Interviewer: The target is an aryl-sulfate sulfotransferase from an unclassified Hyphomicrobium, with the sequence MAKSAVTRPIKRSFSIGGHRTSISLEADFWSALKEVAARERLPLAKLVATIDQSRGEAGLSSAVRIWLLKYFQDRAPNSKA

The starting antibody Fv is VH: QVQLKESGPGLVAPSQSLSITCTVSGFSLTDPEDNWVRQPPGKGLEWLGMIDSDGKTGYNSALKSRLSISKDNSKSQVFLKMNSLHTDDTARYYCARTGSGSLAYWGQGTTLTVSS VL: DIQMTQSPASLSASVGETVTITCRASGNIYKRLAWYQQKQGKSPQLLVYYAVLLADGVPSRFSGSGSGTQYSLKINSLQPEDFGSYYCQHYDNPPYTFGGGTKLEIK

Predicted structure:
């Protein structure tokens, strides 16, 4: 069942700009975030920092999920099609 | 901690070939890419080419017929060869290595003068 | 091939001023953009990578921004050591072209 793949968020903490920051993401989002960090040659914490800088009023966990969605949408074959 | 140093001939006549060696010391934690960049006197930076950890190369499109980049991992050396030199090739030549993101480590550069 | 159009080519400013340098890419580079500083007679030094991330040791008065084809480097409260030349470079797919450079001079 594809629905059984929905997992509980996993909390992890990071040091960003000298501050401790925590985010909670489901396992698939953690895997996606790590994949993007590897593709872009970024430490995971640095990638989260780039998202944190641009999130506006959104919570960081939500901003990371949306950012990941847009990242893969922009790079999908026939994006905008 | 990564250090790069270029060595080359200094002065070369037109129509001859250039060979420059980049010697890399220090430890790279990721699959590094080594790049060559030149800068004519008083002008900007011009990317020449690169070689990745698998030995795949890429070259500046305008210069590719004259360029060759290779390496010898056992000696931690990267080589730039450029054929059919003319006076416009006078420049400082740098090697640079990727770190996080782009070119984090640069050599001091070596000057090539192409003159009769 | 992606061309990088950097502006302005030269800029005069006083210590304490804020300046902005821009680069436009001829196609989407997906934030794979770096900024370098080069002081007279020295090798380039990486300032910013991934459009927005400061390299280690770079003062917080430097900031990068942008996405897609439009990118900027901002220097707040200029210091005497900030004068020199600045270059953008994309690193999406080879060739990894540089912008034409910006010479930042003291007014």
């Amino acid at each position: 069942m594809a629905k059984s793949a929905v997992t509980r968020p996993i909390k992890r903490s990071f040091s960003i700009g000298g501050h401790r920051t925590s985010i909670s993401l489901e396992a698939d989002f953690w895997s996606a975030l790590k994949e993007v960090a590897a593709r872009e040659r970024l430490p995971l914490a640095k990638l989260v920092a780039t998202i944190d800088q641009s999130r506006g009023e959104a919570g960081l966990s939500s901003a990371v999920r949306i950012w990941l969605l847009k990242y893969f949408q922009d790079r999908a074959p026939n994006s905008k099609a | 901690q990564v250090q790069l140093k270029e060595s080359g001939p200094g002065l070369v006549a037109p129509s001859q070939s250039l060979s420059i060696t980049c010697t890399v010391s220090g430890f790279s934690l990721t699959d590094p890419e080594d790049n060559w960049v030149r800068q004519p006197p008083g002008k900007g930076l011009e990317w020449l080419g690169m070689i990745d950890s698998d030995g795949k190369t890429g070259y500046n499109s305008a210069l590719k017929s004259r360029l060759s980049i290779s390496k010898d991992n056992s000696k931690s050396q990267v080589f730039l060869k450029m054929n059919s030199l003319h006076t416009d090739d006078t420049a400082r030549y740098y090697c640079a290595r990727t770190g996080s993101g782009s070119l984090a480590y640069w050599g001091q550069g070596t000057t090539l003068t192409v003159s009769s | 091939d992606i061309q990088m159009t950097q502006s302005p080519a030269s800029l005069s400013a006083s210590v304490g001023e804020t300046v902005t340098i821009t680069c436009r890419a001829s196609g989407n580079i997906y934030k794979r953009l770096a900024w370098y500083q080069q002081k007279q007679g020295k090798s380039p030094q990486l300032l910013v990578y991934y459009a927005v991330l400061l390299a280690d040791g770079v003062p917080s008065r430097f900031s990068g921004s942008g996405s897609g084809t439009q990118y900027s480097l901002k220097i707040n409260s200029l210091q005497p050591e900030d004068f020199g030349s600045y270059y953008c470079q994309h690193y999406d797919n080879p060739p990894y072209t540089f912008g034409g450079g910006t010479k930042l001079e003291i007014k």

Designer: Every structure and every effect on binding here is a computed prediction, not a measurement.

Interviewer: Numbering each chain sequentially, how does light-chain L53->V in CDR-L2 fare?

Designer: It ranks about level with the start, which remains the incumbent. Leucine lies against target L42, K46 and T50. The shorter valine reaches only K46, and light-chain Y50 also slips off target T50, at no evident cost.

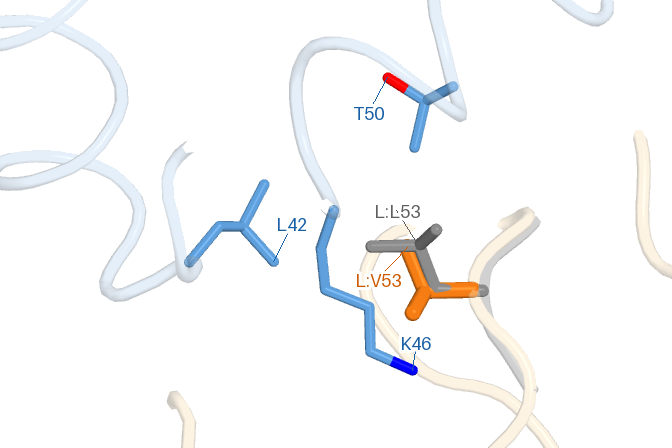
Light-chain L53->V beside target L42, K46 and T50, with the old side chain gray, the new one orange and target residues blue. Here and below, any dashes link polar atoms that lie close in one sampled model; the description keeps to bonds found in a majority of the models.

Interviewer: What about light-chain Y50->W in the same loop?

Designer: The ranking hardly moves, so tyrosine stays. Tryptophan keeps its packing against target E40, L42 and T50, adds L47 and W67, and hydrogen-bonds to E40. Heavy-chain S100 also meets target R41. However, light-chain V52 and L53 both lose target T50, which may offset the gains.

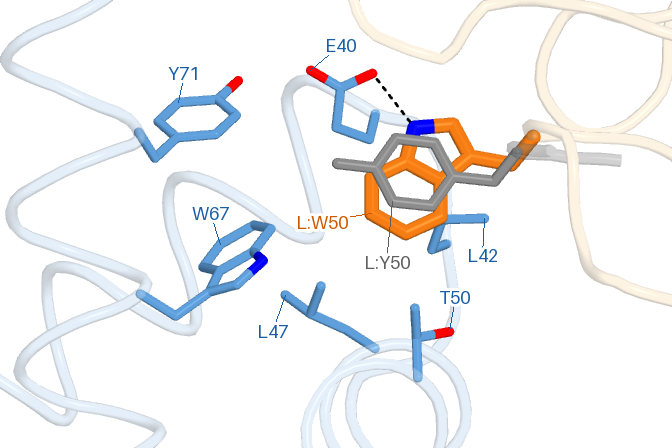
Light-chain Y50->W among target E40, L42, L47, T50 and W67.

Interviewer: And light-chain L53->E?

Designer: That mutant ranks worse. A charged side chain replaces leucine's packing on target L42, K46 and T50, and no reliable binding pose emerges. Glutamate could in principle pair with the lysine, but stripping water from a carboxylate beside L42 may cost too much.

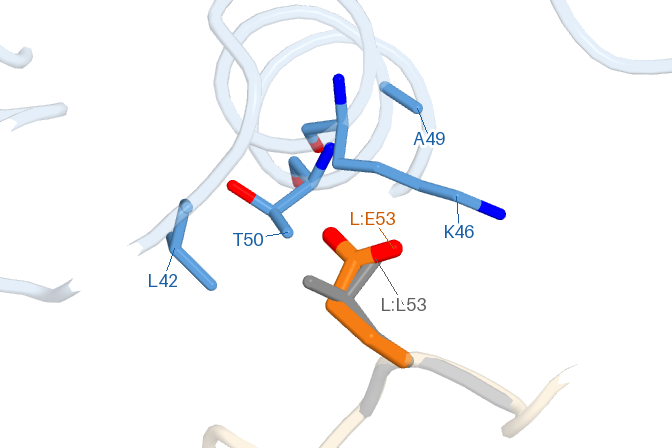
Light-chain L53->E, overlaid on the earlier pose, near target L42, K46, A49 and T50.

Interviewer: What does light-chain Y50->F do?

Designer: It ties with the incumbent and isn't kept. Phenylalanine covers target E40, L42 and T50 just as tyrosine does, suggesting that the hydroxyl contributes little.

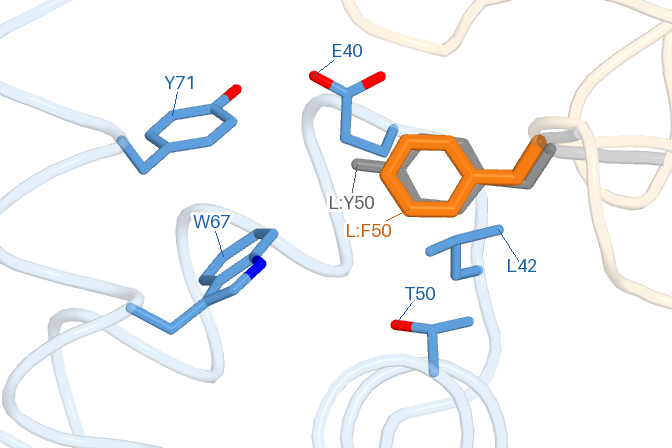
Light-chain Y50->F with target E40, L42 and T50.

Interviewer: And light-chain Y50->N?

Designer: It ranks worse, with its placement on the target uncertain. Since tyrosine, phenylalanine and tryptophan all serve, I infer that target E40, L42 and T50 favor a broad ring, which small, polar asparagine cannot supply.

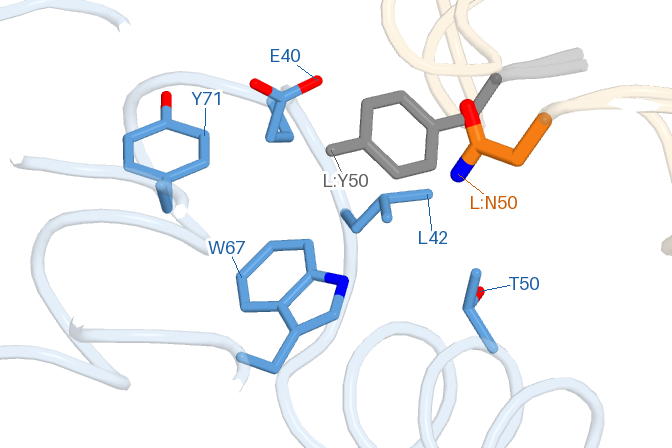
Light-chain Y50->N with target E40, L42 and T50.

Interviewer: In CDR-L1, how does light-chain R32->W compare?

Designer: It ranks worse than the incumbent. Arginine forms a salt bridge with target E40, despite sitting near the positive target R75. Tryptophan removes that possible repulsion but also the bridge, and adds bulk. The mutant has no dependable pose, so either lost charge or poor fit could be responsible.

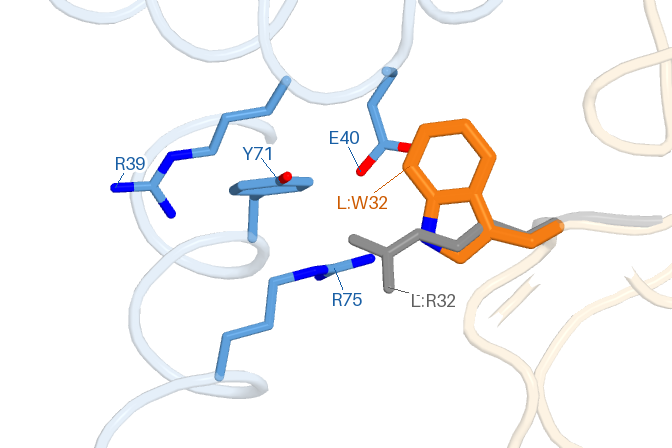
Light-chain R32->W, overlaid on the earlier pose, near target E40, Y71 and R75.

Interviewer: What happens with heavy-chain D31->Y in CDR-H1?

Designer: Its rank is essentially unchanged. Aspartate only grazes target R41, and tyrosine finds no lasting contact, so little is lost or gained.

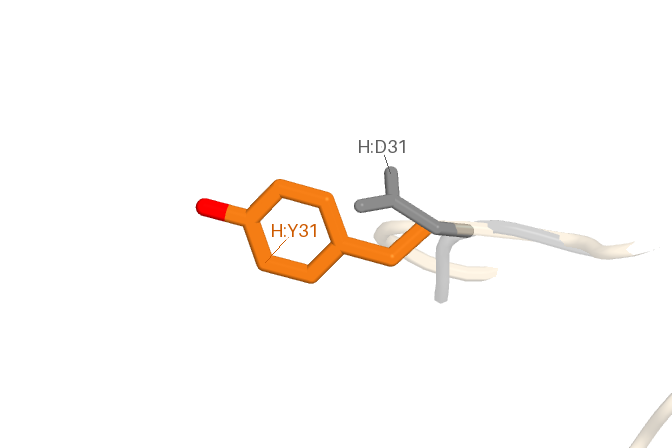
Heavy-chain D31->Y, with no target residue close enough to draw.

Interviewer: And heavy-chain G58->A in CDR-H2?

Designer: This ranks about the same, leaving the starting design as incumbent. Neither residue steadily touches the target, so the added methyl has nothing there to engage.

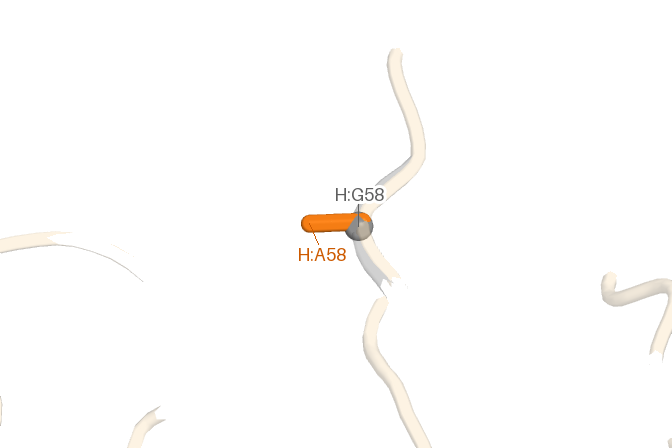
Heavy-chain G58->A, with the old binder overlaid on the new pose and no target residue in drawing range.

Interviewer: How about light-chain L53->F?

Designer: It comes out even, and leucine stays. Phenylalanine holds target L42 and K46 but not T50, which light-chain Y50 and V52 also lose, while heavy-chain T98 picks up target R41. Taken with valine and glutamate, this suggests that being hydrophobic matters more here than exact shape.

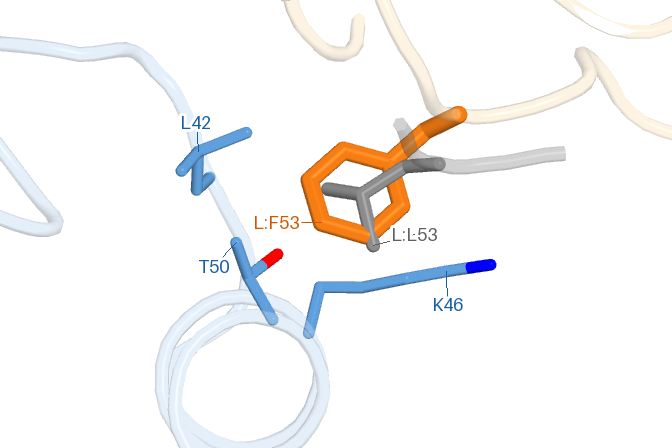
Light-chain L53->F beside target L42, K46 and T50.

Interviewer: Next door, what comes of light-chain V52->N?

Designer: It ranks better and becomes the incumbent. Valine simply rests on target T50, in a helix. Asparagine keeps that packing and hydrogen-bonds to both the threonine's side chain and its backbone. Light-chain K31 also gains a hydrogen bond to target T50, and light-chain L53 reaches target A49. An amide can donate and accept hydrogen bonds, so it probably satisfies polar groups that valine can only cover.

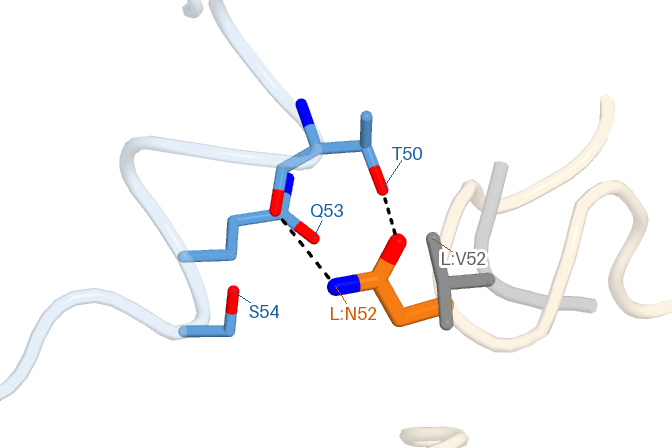
Light-chain V52->N beside target T50, Q53 and S54.

Interviewer: On that background, what about light-chain Y30->H in CDR-L1?

Designer: The mutant ranks worse and is dropped. Tyrosine lies across target D74 and R75, whereas histidine yields no trustworthy pose. Its smaller, more polar ring may cover that helical surface poorly.

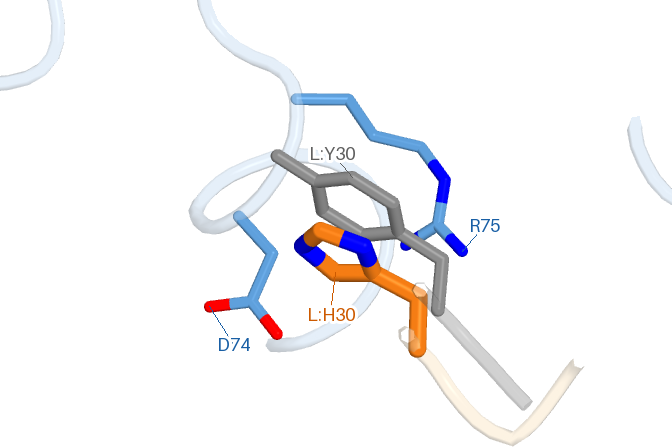
Light-chain Y30->H beside target D74 and R75.

Interviewer: In CDR-H3, how does heavy-chain G101->R fare?

Designer: It ranks better and is carried forward. Glycine has no stable contact, but arginine reaches target E40 and R41, packing against both and forming a salt bridge with E40. New hydrogen bonds also join the heavy-chain D31 backbone to target R41, and heavy-chain S100 to that residue's backbone. Reach, charge and these neighboring bonds could all contribute.

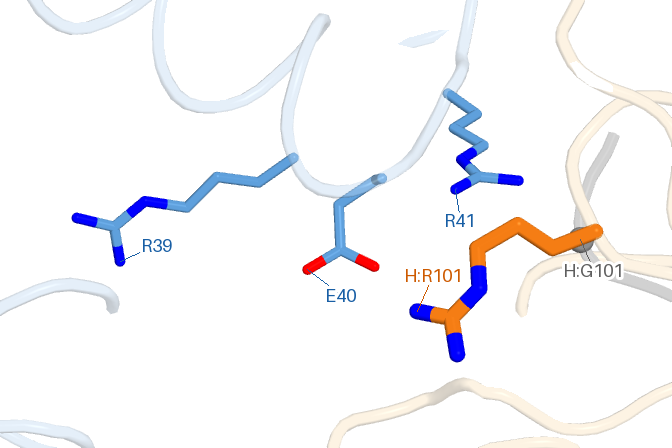
Heavy-chain G101->R near target R39, E40 and R41.

Interviewer: With that arginine in place, what does light-chain Y30->H do?

Designer: It ranks far worse than the incumbent. Again, replacing the tyrosine on target D74 and R75 leaves the pose uncertain. The added heavy-chain contacts apparently cannot make up for disturbing this patch.

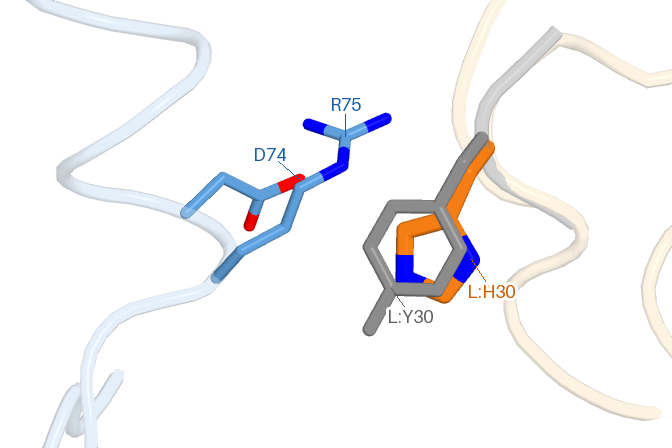
Light-chain Y30->H, overlaid on the earlier pose, beside target D74 and R75.

Interviewer: And heavy-chain S100->Y in CDR-H3?

Designer: This substitution ranks better, giving a new incumbent. Serine's hydrogen bond to the target R41 backbone gives way to a ring against target L42 and P43. Heavy-chain D31 loses its bond to target R41, and heavy-chain R101 loses its salt bridge with target E40 and sits near R41's like charge. Covering the hydrophobic part of this target loop seems to outweigh those costs.

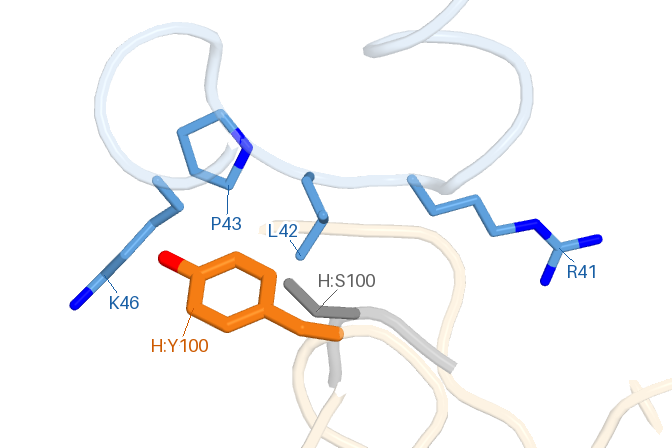
Heavy-chain S100->Y with target R41, L42, P43 and K46.

Interviewer: What is the effect of light-chain N52->Q?

Designer: It ranks worse, so asparagine stays. The longer glutamine keeps the packing and backbone bond at target T50 and adds hydrogen bonds to Q53 and S54, but loses the bond to T50's side chain. Light-chain K31 loses its bond there too, and light-chain L53 trades target K46 and A49 for L42. Heavy-chain Y100 and light-chain Y49 gain contacts with target K46. I infer that a close polar fit around target T50 is worth more than these additions.

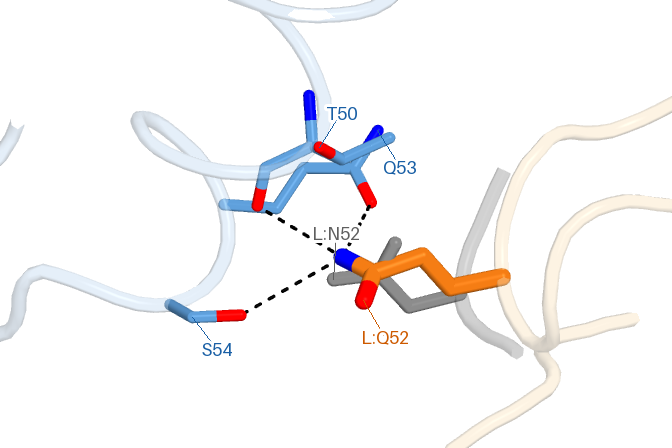
Light-chain N52->Q beside target T50, Q53 and S54.

Interviewer: How does light-chain Y30->F compare?

Designer: It ranks alongside the incumbent, which keeps its tyrosine. Phenylalanine preserves the packing on target D74 and R75. Given the histidine results, the six-membered ring appears to matter and the hydroxyl looks dispensable.

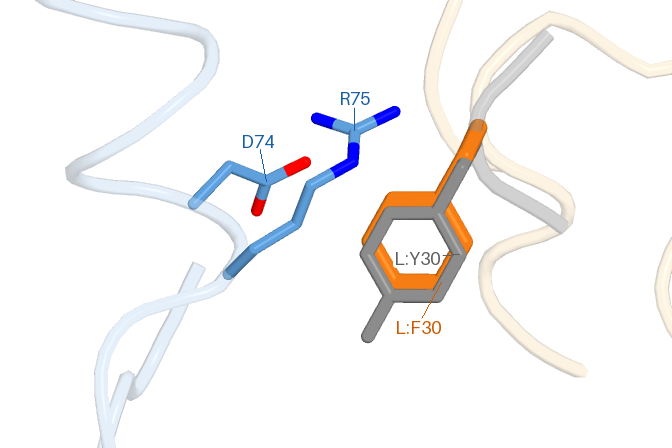
Light-chain Y30->F beside target D74 and R75.

Interviewer: And heavy-chain R101->A?

Designer: Alanine ranks worse and isn't retained. Arginine presses against target R41 despite their like charges, while alanine merely brushes target E40 and R41. The incumbent already lacks this arginine's salt bridge, so its value may lie in the long side chain's packing.

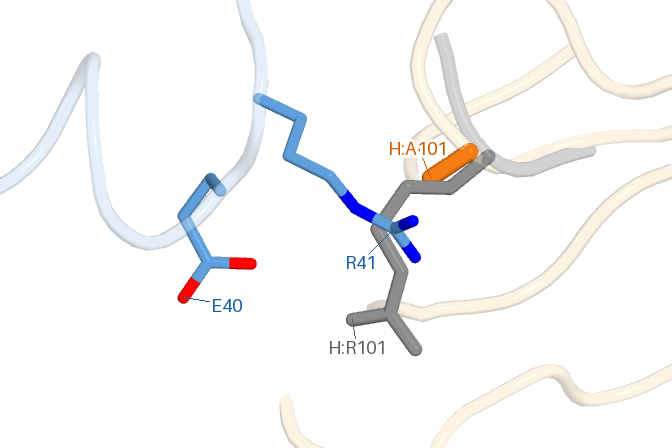
Heavy-chain R101->A near target E40 and R41.

Interviewer: Which design is best overall?

Designer: The one combining light-chain V52->N with heavy-chain G101->R and S100->Y. It ranks far better than the start, and its interface is predicted with confidence.

Its sequence is VH: QVQLKESGPGLVAPSQSLSITCTVSGFSLTDPEDNWVRQPPGKGLEWLGMIDSDGKTGYNSALKSRLSISKDNSKSQVFLKMNSLHTDDTARYYCARTGYRSLAYWGQGTTLTVSS VL: DIQMTQSPASLSASVGETVTITCRASGNIYKRLAWYQQKQGKSPQLLVYYANLLADGVPSRFSGSGSGTQYSLKINSLQPEDFGSYYCQHYDNPPYTFGGGTKLEIK

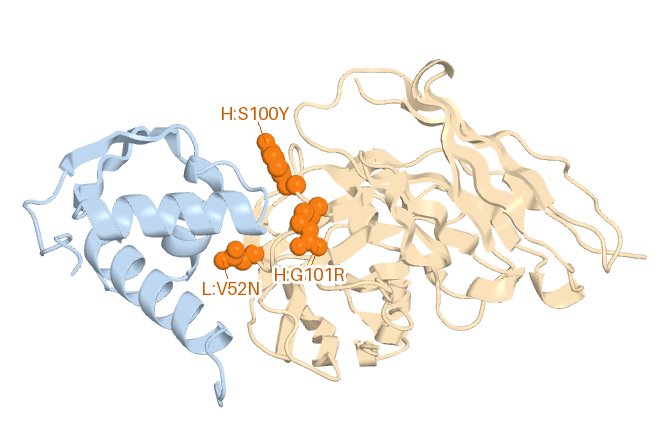
The whole final complex, with the target pale blue, the binder pale orange and side chains that differ from the start as orange spheres.

Interviewer: So what does this target want from a binder?

Designer: The predictions favor aromatic rings on several patches: light-chain 50 over target E40, L42 and T50, tyrosine or phenylalanine at light-chain 30 over target D74 and R75, and heavy-chain Y100 over target L42 and P43. Around target T50, they favor the short amide of light-chain N52, accompanied by light-chain K31 and a hydrophobic residue at light-chain 53.

They also favor light-chain R32 paired with target E40, and the reach of heavy-chain R101 against target R41. In the final model, heavy-chain E33 forms a salt bridge with target R41, light-chain Y49 rests on target L42 and light-chain N28 hydrogen-bonds to target D74, though no substitution tests their importance.

The choices predicted to weaken binding are histidine at light-chain 30, tryptophan at light-chain 32, asparagine at light-chain 50, glutamine at light-chain 52, glutamate at light-chain 53 and alanine at heavy-chain 101. Extra contacts alone don't ensure a better prediction, so weigh each against those it displaces.